Minibinder variants against Endonuclease V

A phenylalanine on one helix of the target, flanked by acidic and basic side chains, is the landmark of this site on Endonuclease V. The binder is a minibinder of 77 residues in three helices. All structures here are computed, and every outcome is a model's estimate of the interface rather than a measurement.

Target sequence: MTRINLVSPGELANEHVFAEWREIKMVPKALARSLRTQSSDKVAKKIPKKFTLNTGHVLFFYDKGAYLRKRYQELTEELEKRGYNFNRDAEFDPDGVMIADQWNGDYTPTEEAYTIIRARIAEKIAMKPDFYHFGQVVKASSKK

Starting binder: SEEALRTLDRMDDRLEDADEDAVHDRLRAFRRARSPRERDRELERADRIDDRFEERFEMIGMMVEAVLNYMEALEQQ

In silico complex, binder last:
């Protein structure tokens, strides 16, 4: 997955808000897959203790469903503000995989986590400085 | 092995870049759509593209889980 960006969605490029909104829903799907083949105790032991951007990123969020649900709502609201007209019944966790208390924790990012994510976002923007857009995606209808 | 995890990290990074390019193109198409029907058509095409990237990200996730399970099994021997 691209990443959970932690920072306020208002700070993000349109491409990053949209990608995160789409991909945050993969966390409950990945957890459901893990639980089909492993006990909850074994899955919980693999959860990294620290936020990371590499292969442990999705695993880190396996027990942070309350945080992710709030994040998904914030991303949805930001996309609506920017003029995305999504008429779909998309839910964060339609199968309720992260409702159980073990997986439904909150999360407060550390300063280290914010430093990691802000560095990654800055790196992406610097690699393609004219690529990313901010603000409205769909223009209002024009009048003569 | 840790080498396998580093390889999967590089694969994920490359898929991330391709996905951002696809998202950029999709947002550009939404900005240029001139009618509700044209916008609906772009949403349907976008859903198909999203499904393809989701499948590939999920495959990387499955490979990561397999590597971690293998390393755990070796540790218990």
């Amino acid at each position: 997955m691209t990443r959970i960006n932690l920072v306020s969605p208002g700070e993000l490029a349109n491409e990053h808000v949209f990608a995160e909104w789409r991909e945050i829903k993969m966390v409950p799907k990945a957890l459901a897959r893990s639980l089909r083949t492993q006990s909850s105790d074994k899955v919980a032991k693999k959860i990294p203790k620290k936020f990371t951007l590499n292969t442990g990123h999705v695993l880190f969020f396996y027990d942070k469903g309350a945080y992710l649900r709030k994040r998904y709502q914030e991303l949805t609201e930001e996309l609506e503000k920017r003029g995305y007209n999504f008429n779909r019944d998309a839910e964060f966790d339609p199968d309720g995989v992260m409702i159980a208390d073990q997986w439904n924790g909150d999360y407060t990012p550390t300063e280290e986590a914010y430093t990691i994510i802000r560095a990654r976002i800055a790196e992406k923007i610097a690699m393609k400085p004219d690529f990313y857009h901010f603000g409205q995606v769909v223009k209002a209808s024009s009048k003569k | 092995s840790e080498e396998a995890l580093r390889t999967l990290d590089r694969m994920d990074d490359r898929l991330e870049d391709a996905d951002e390019d696809a998202v950029h193109d999709r947002l550009r198409a939404f900005r240029r759509a001139r009618s509700p029907r044209e916008r609906d058509r772009e949403l349907e095409r976008a859903d198909r593209i999203d499904d393809r990237f989701e499948e590939r990200f999920e495959m990387i996730g499955m490979m990561v889980e397999a590597v971690l399970n293998y390393m755990e099994a070796l540790e218990q021997q």

In the starting model, binder helix 1 lays V23, R26 and L27 against that phenylalanine, target F18, while its acidic residues pair with target R3, R22, R120, K124 and K128. Helix 3 runs past target M26, K29, R33 and K46. Each trial mutates the reference, meaning the best design so far, and is compared with it.

Trial 1 changes V to E at position 23 and R to D at position 26, both in helix 1. Predicted binding is much weaker. The valine rests against target E15 and F18, whereas the glutamate pairs with target R22 but lies near the like charge of target E23. The aspartate gives up the arginine's contact with target F18. Uncovering that ring at two positions is a plausible cause.

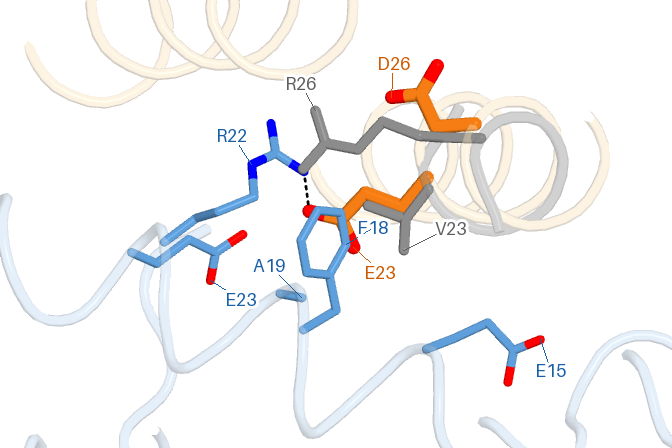
Binder mutations V to E at 23 and R to D at 26 near target F18, R22 and E23, with old side chains gray, new ones orange and target residues blue. Dashes in these pictures mark polar contacts in a single prediction; some don't hold up in repeat predictions, and the text doesn't count them.

Trial 2 tests R to V at position 26 and E to W at position 72, and the predicted effect is negative. Position 26 again lets go of target F18. On helix 3, a glutamate that only grazes target K46 becomes a tryptophan lying against target K42 and K46. The added packing brings no net benefit, though either mutation could be responsible.

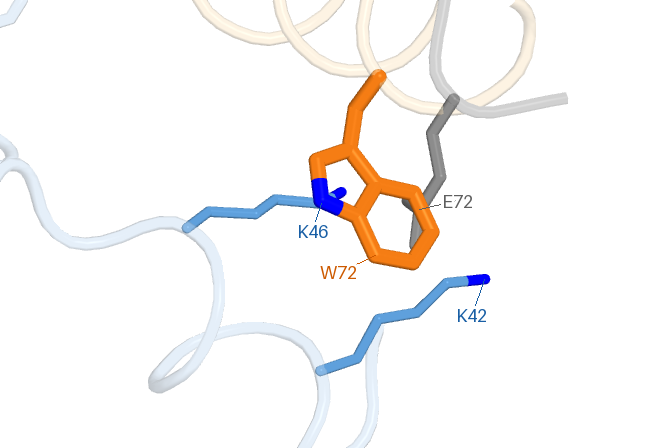
E to W at binder position 72, with target K42 and K46.

In trial 3, H to S at position 24 and E to D at position 65 are together predicted to be damaging. Serine stays against target E15 and F131 but lacks the histidine's hydrogen bonds to them. Aspartate keeps the salt bridge from helix 3 to target R33 and loses the hydrogen bonds to target S34 and Q38, probably because it is one carbon shorter.

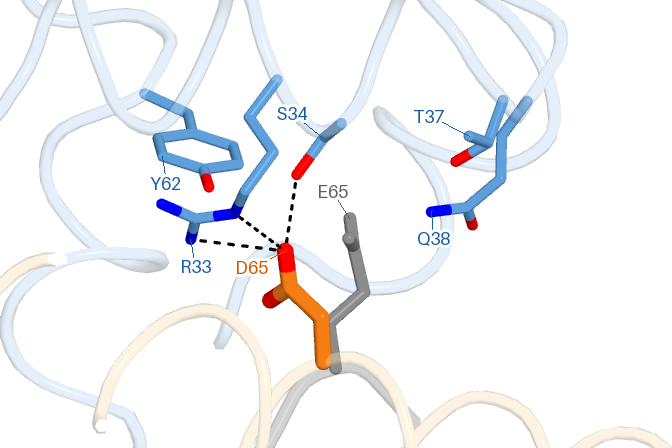
E to D at binder position 65, with target R33, S34 and Q38.

Trial 4 pairs D to H at position 9 with D to I at position 21, both in helix 1. The pair is predicted to be tolerated. Histidine retains a hydrogen bond to target T55, though not the packing against target N54. Isoleucine trades a salt bridge to target K128 for contact with target F131, and binder E20 picks up that lysine, which may compensate. Neither mutation is carried forward.

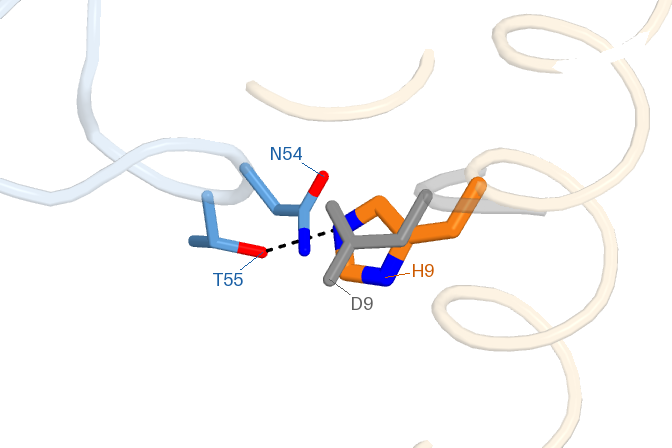
D to H at binder position 9, beside target N54 and T55.

Trial 5 changes D to G at position 13 and V to N at position 23. Predicted affinity is lower. Glycine removes a salt bridge to target R120 and may also loosen helix 1. Asparagine still touches target F18 but no longer target E15, and a polar amide probably suits the ring less well than valine does.

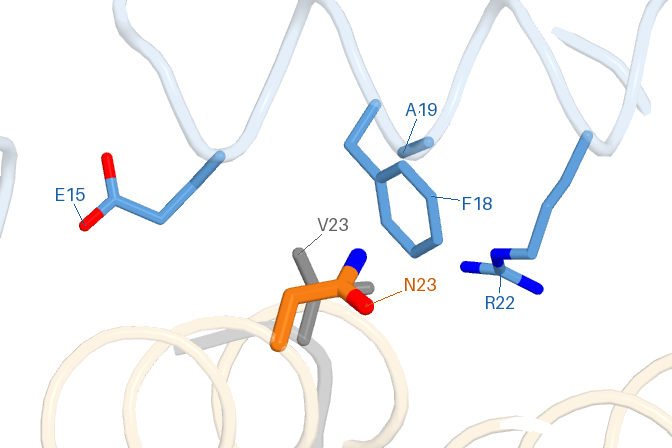
V to N at binder position 23, with target E15, F18, A19 and R22.

Trial 6 combines D to F at position 19 with H to E at position 24, leaving predicted binding about the same. The aspartate pairs with target R22 but sits near acidic target E23, while phenylalanine packs against both and against target A19. Glutamate at 24 loses the histidine's hydrogen bonds and brings a like charge to target E15. Binder D51 and E54 take over pairing with target R22, so gains and losses may cancel. The starting design remains the reference.

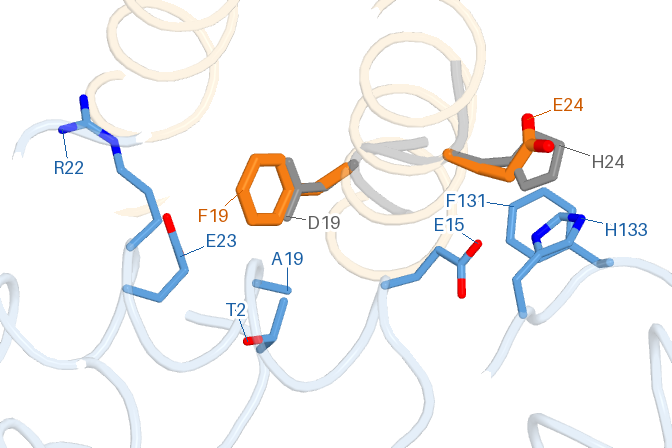
D to F at binder position 19 and H to E at 24, with target E15, A19, R22, E23 and F131.

Trial 7 changes H to D at position 24 and D to F at position 47. Predicted binding is stronger, and this variant becomes the reference. The aspartate at 47, in helix 2, has no lasting partner, but phenylalanine reaches a hydrophobic cluster of target F18, W21, L79 and F86. The new aspartate at 24 loses hydrogen bonds and faces the negative charge of target E15. Burial of the new ring is therefore the likelier source of the gain, although the trial does not separate the two.

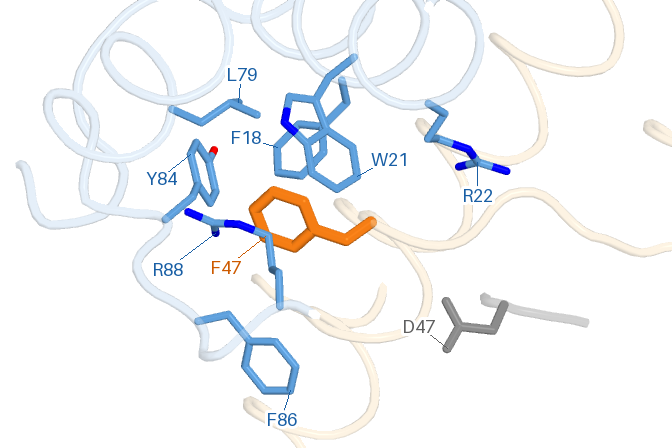
D to F at binder position 47, with the old binder laid onto the new pose, among target F18, W21, L79, Y84 and F86.

Trial 8 tests D to Y at position 19 and F to D at position 47. The variant is far inferior by the score. Tyrosine lies against target A19 and R22 without the former salt bridge, position 47 leaves the hydrophobic cluster, and the binder shifts on the target. Since an aromatic residue at 19 is tolerated in trial 6, the loss of binder F47 is the more probable cause.

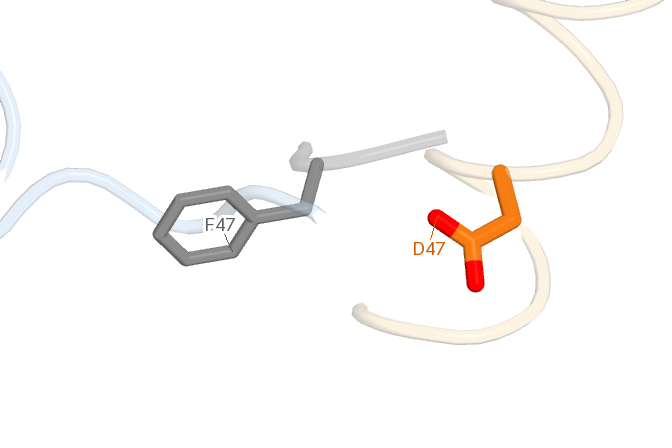
F to D at binder position 47, with the old binder laid onto the new pose and no target residue near enough to draw.

In trial 9, E to I at position 20 and A to Q at position 22 have a neutral predicted effect and are not kept. Isoleucine gives up salt bridges to target R3 and K124 and hydrogen bonds to target H16 and Y132, resting instead on the rings of target F131 and Y132. Glutamine adds a hydrogen bond to target R22. These contacts appear able to stand in for a polar network in this part of helix 1.

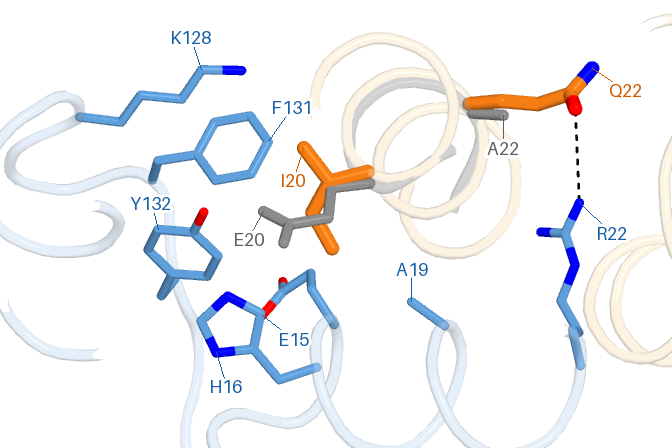
E to I at binder position 20 and A to Q at 22, with target H16, R22, F131 and Y132.

Trial 10 changes D to H at position 24 and R to E at position 32. The pair is predicted to be advantageous, and both mutations join F47 in the reference. The restored histidine touches target F131 as the aspartate does, but puts no negative charge beside target E15, which may explain the gain. Position 32 has no stable target contact in either form, although a longer-range charge effect is possible. Binder D12 also gains a hydrogen bond between its backbone and that of target M1.

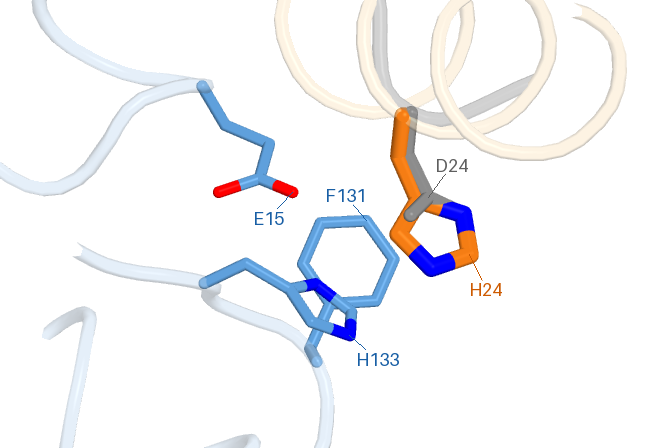
D to H at binder position 24, with target E15, F131 and H133.

Trial 11 makes the mutations D to E at position 19 and D to G at position 21. Predicted affinity is much lower. Glutamate keeps the salt bridge to target R22 and adds a hydrogen bond to target T2. Glycine loses the bridge to target K128, but so does the tolerated isoleucine of trial 4. Glycine's low helix propensity, or the weakened contact between binder D12 and target M1, may matter more.

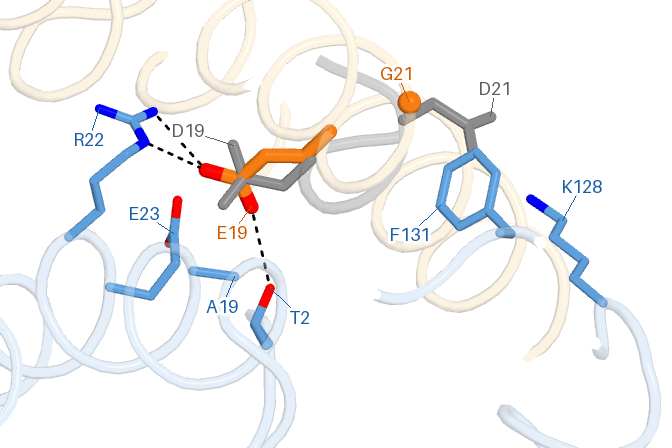
D to E at binder position 19 and D to G at 21, with target T2, R22, E23, K128 and F131.

Trial 12 alters helix 3 with M to Q at position 62 and N to D at position 69. Predicted binding is essentially unchanged, and the reference stands. Glutamine lies along target R33 as methionine does, and aspartate turns a hydrogen bond with target K46 into a salt bridge. Charge pairs at a protein surface often add little, because water competes for both partners.

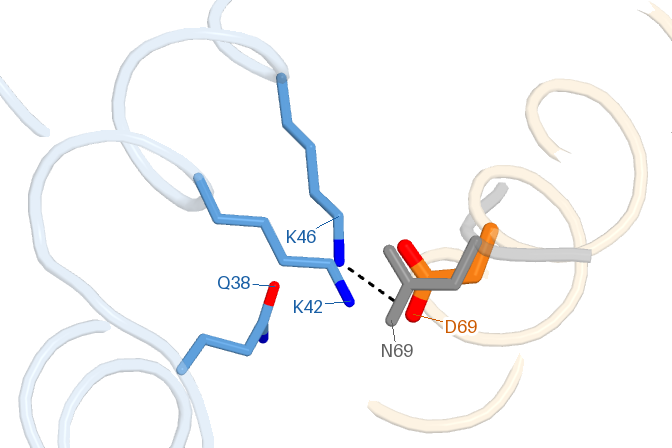
N to D at binder position 69, near target Q38, K42 and K46.

In trial 13, E to Q at position 16 and F to Y at position 47 are predicted to be tolerated, without displacing the reference. Glutamine loses salt bridges to target R3 and R120 and touches target M1 instead. Tyrosine stays among target F18, W21, L79 and F86, and adds contact with target R88 and a hydrogen bond to the backbone of target Y84. The cluster seems to accept either ring.

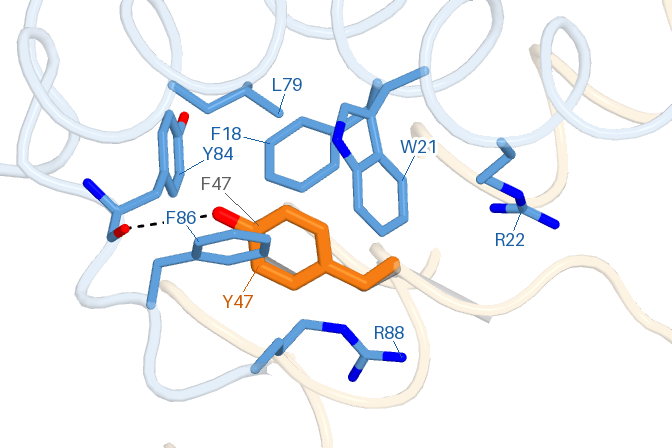
F to Y at binder position 47, with target F18, W21, L79, Y84, F86 and R88.

Trial 14 changes L to T at position 8, in helix 1, and D to Y at position 50, in the loop after helix 2. The predicted effect is strongly negative. Threonine loses only a glancing contact with target T55, and tyrosine settles against target R22, which the aspartate hardly reaches. Some helix 1 contacts rearrange, but the contacts do not explain so large a drop.

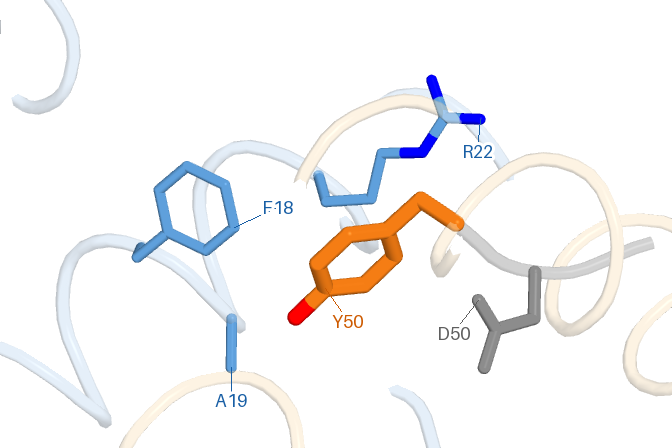
D to Y at binder position 50, with target F18, A19 and R22.

Trial 15 combines V to F at position 23 with E to S at position 65, and is predicted to be severely damaging. The model cannot place this binder reliably, so its contacts are unknown. In the reference, the valine fits among target E15, F18, A19 and R22, where a ring may be too bulky. Serine is probably too short to replace the glutamate's links to target R33, S34 and Q38.

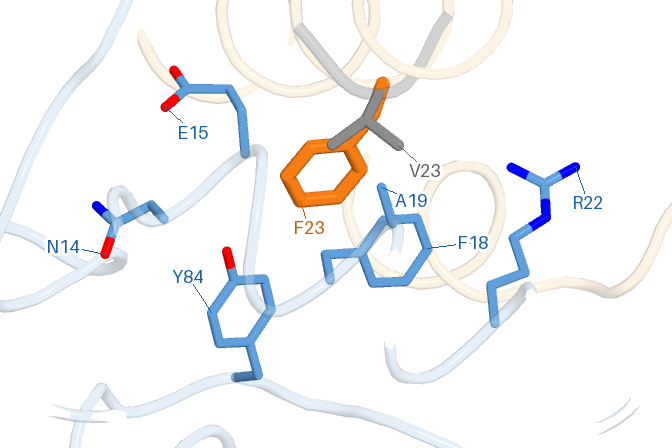
V to F at binder position 23, with target E15, F18, A19 and R22.

Trial 16 tests L to W at position 43, in helix 2, and E to W at position 72. Predicted binding is far weaker. Tryptophan at 43 keeps the leucine's contacts with target F18, Y84 and N85, adding target F86 and a hydrogen bond to the target N85 backbone. At 72, packing against target K45 and K46 replaces a salt bridge to the latter. Binder D12, D13 and E20 each lose a contact, so the added bulk may disturb the fit elsewhere.

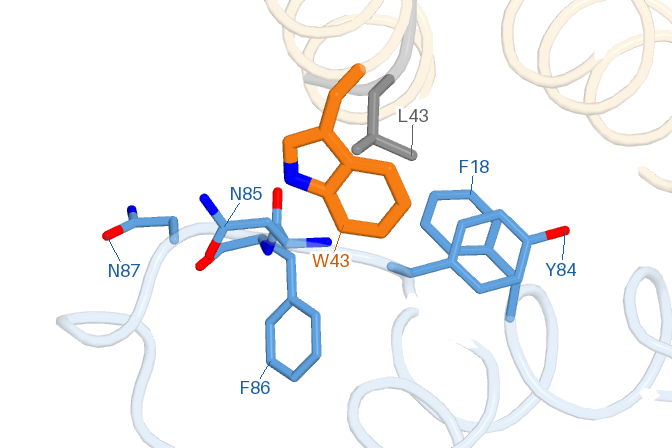
L to W at binder position 43, with target F18, Y84, N85 and F86.

The best design overall is the reference from trial 10, with predicted binding much stronger than that of the starting binder. It differs by R to E at position 32 and D to F at position 47.

Final binder: SEEALRTLDRMDDRLEDADEDAVHDRLRAFREARSPRERDRELERAFRIDDRFEERFEMIGMMVEAVLNYMEALEQQ

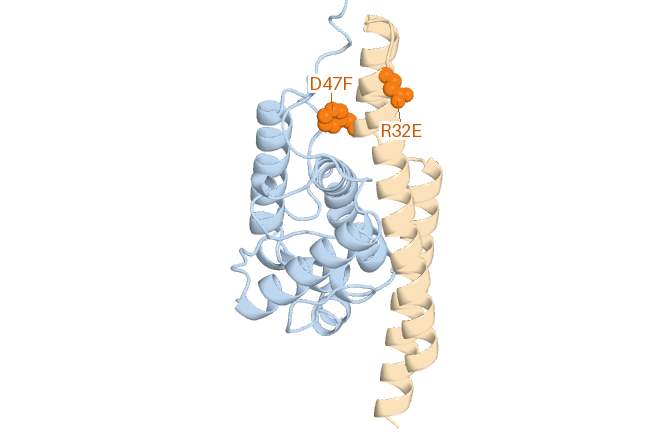
The whole final complex, with the target pale blue, the binder pale orange and side chains that differ from the start as orange spheres.

The predictions favor a binder that surrounds target F18 with nonpolar side chains. That means phenylalanine or tyrosine at binder position 47, reaching target W21, L79 and F86, and a compact valine at 23, with leucines at 27 and 43 alongside. Histidine appears preferable to aspartate at 24, next to target E15. Around this core, acidic residues on helix 1 meet the target's arginines and lysines, though those at 9, 16, 19, 20 and 21 each accept a substitute. On helix 3, the predictions favor glutamate at 65, long enough to span target R33, S34 and Q38.

Because the mutations come in pairs, the cautions are inferences. The predictions disfavor variants with polar or bulky residues at binder position 23, short replacements for binder R26 or E65, glycine within helix 1, tryptophan at 43 or 72, or tyrosine at 50 together with threonine at 8. A new aromatic ring appears most useful where it reaches the target's hydrophobic cluster.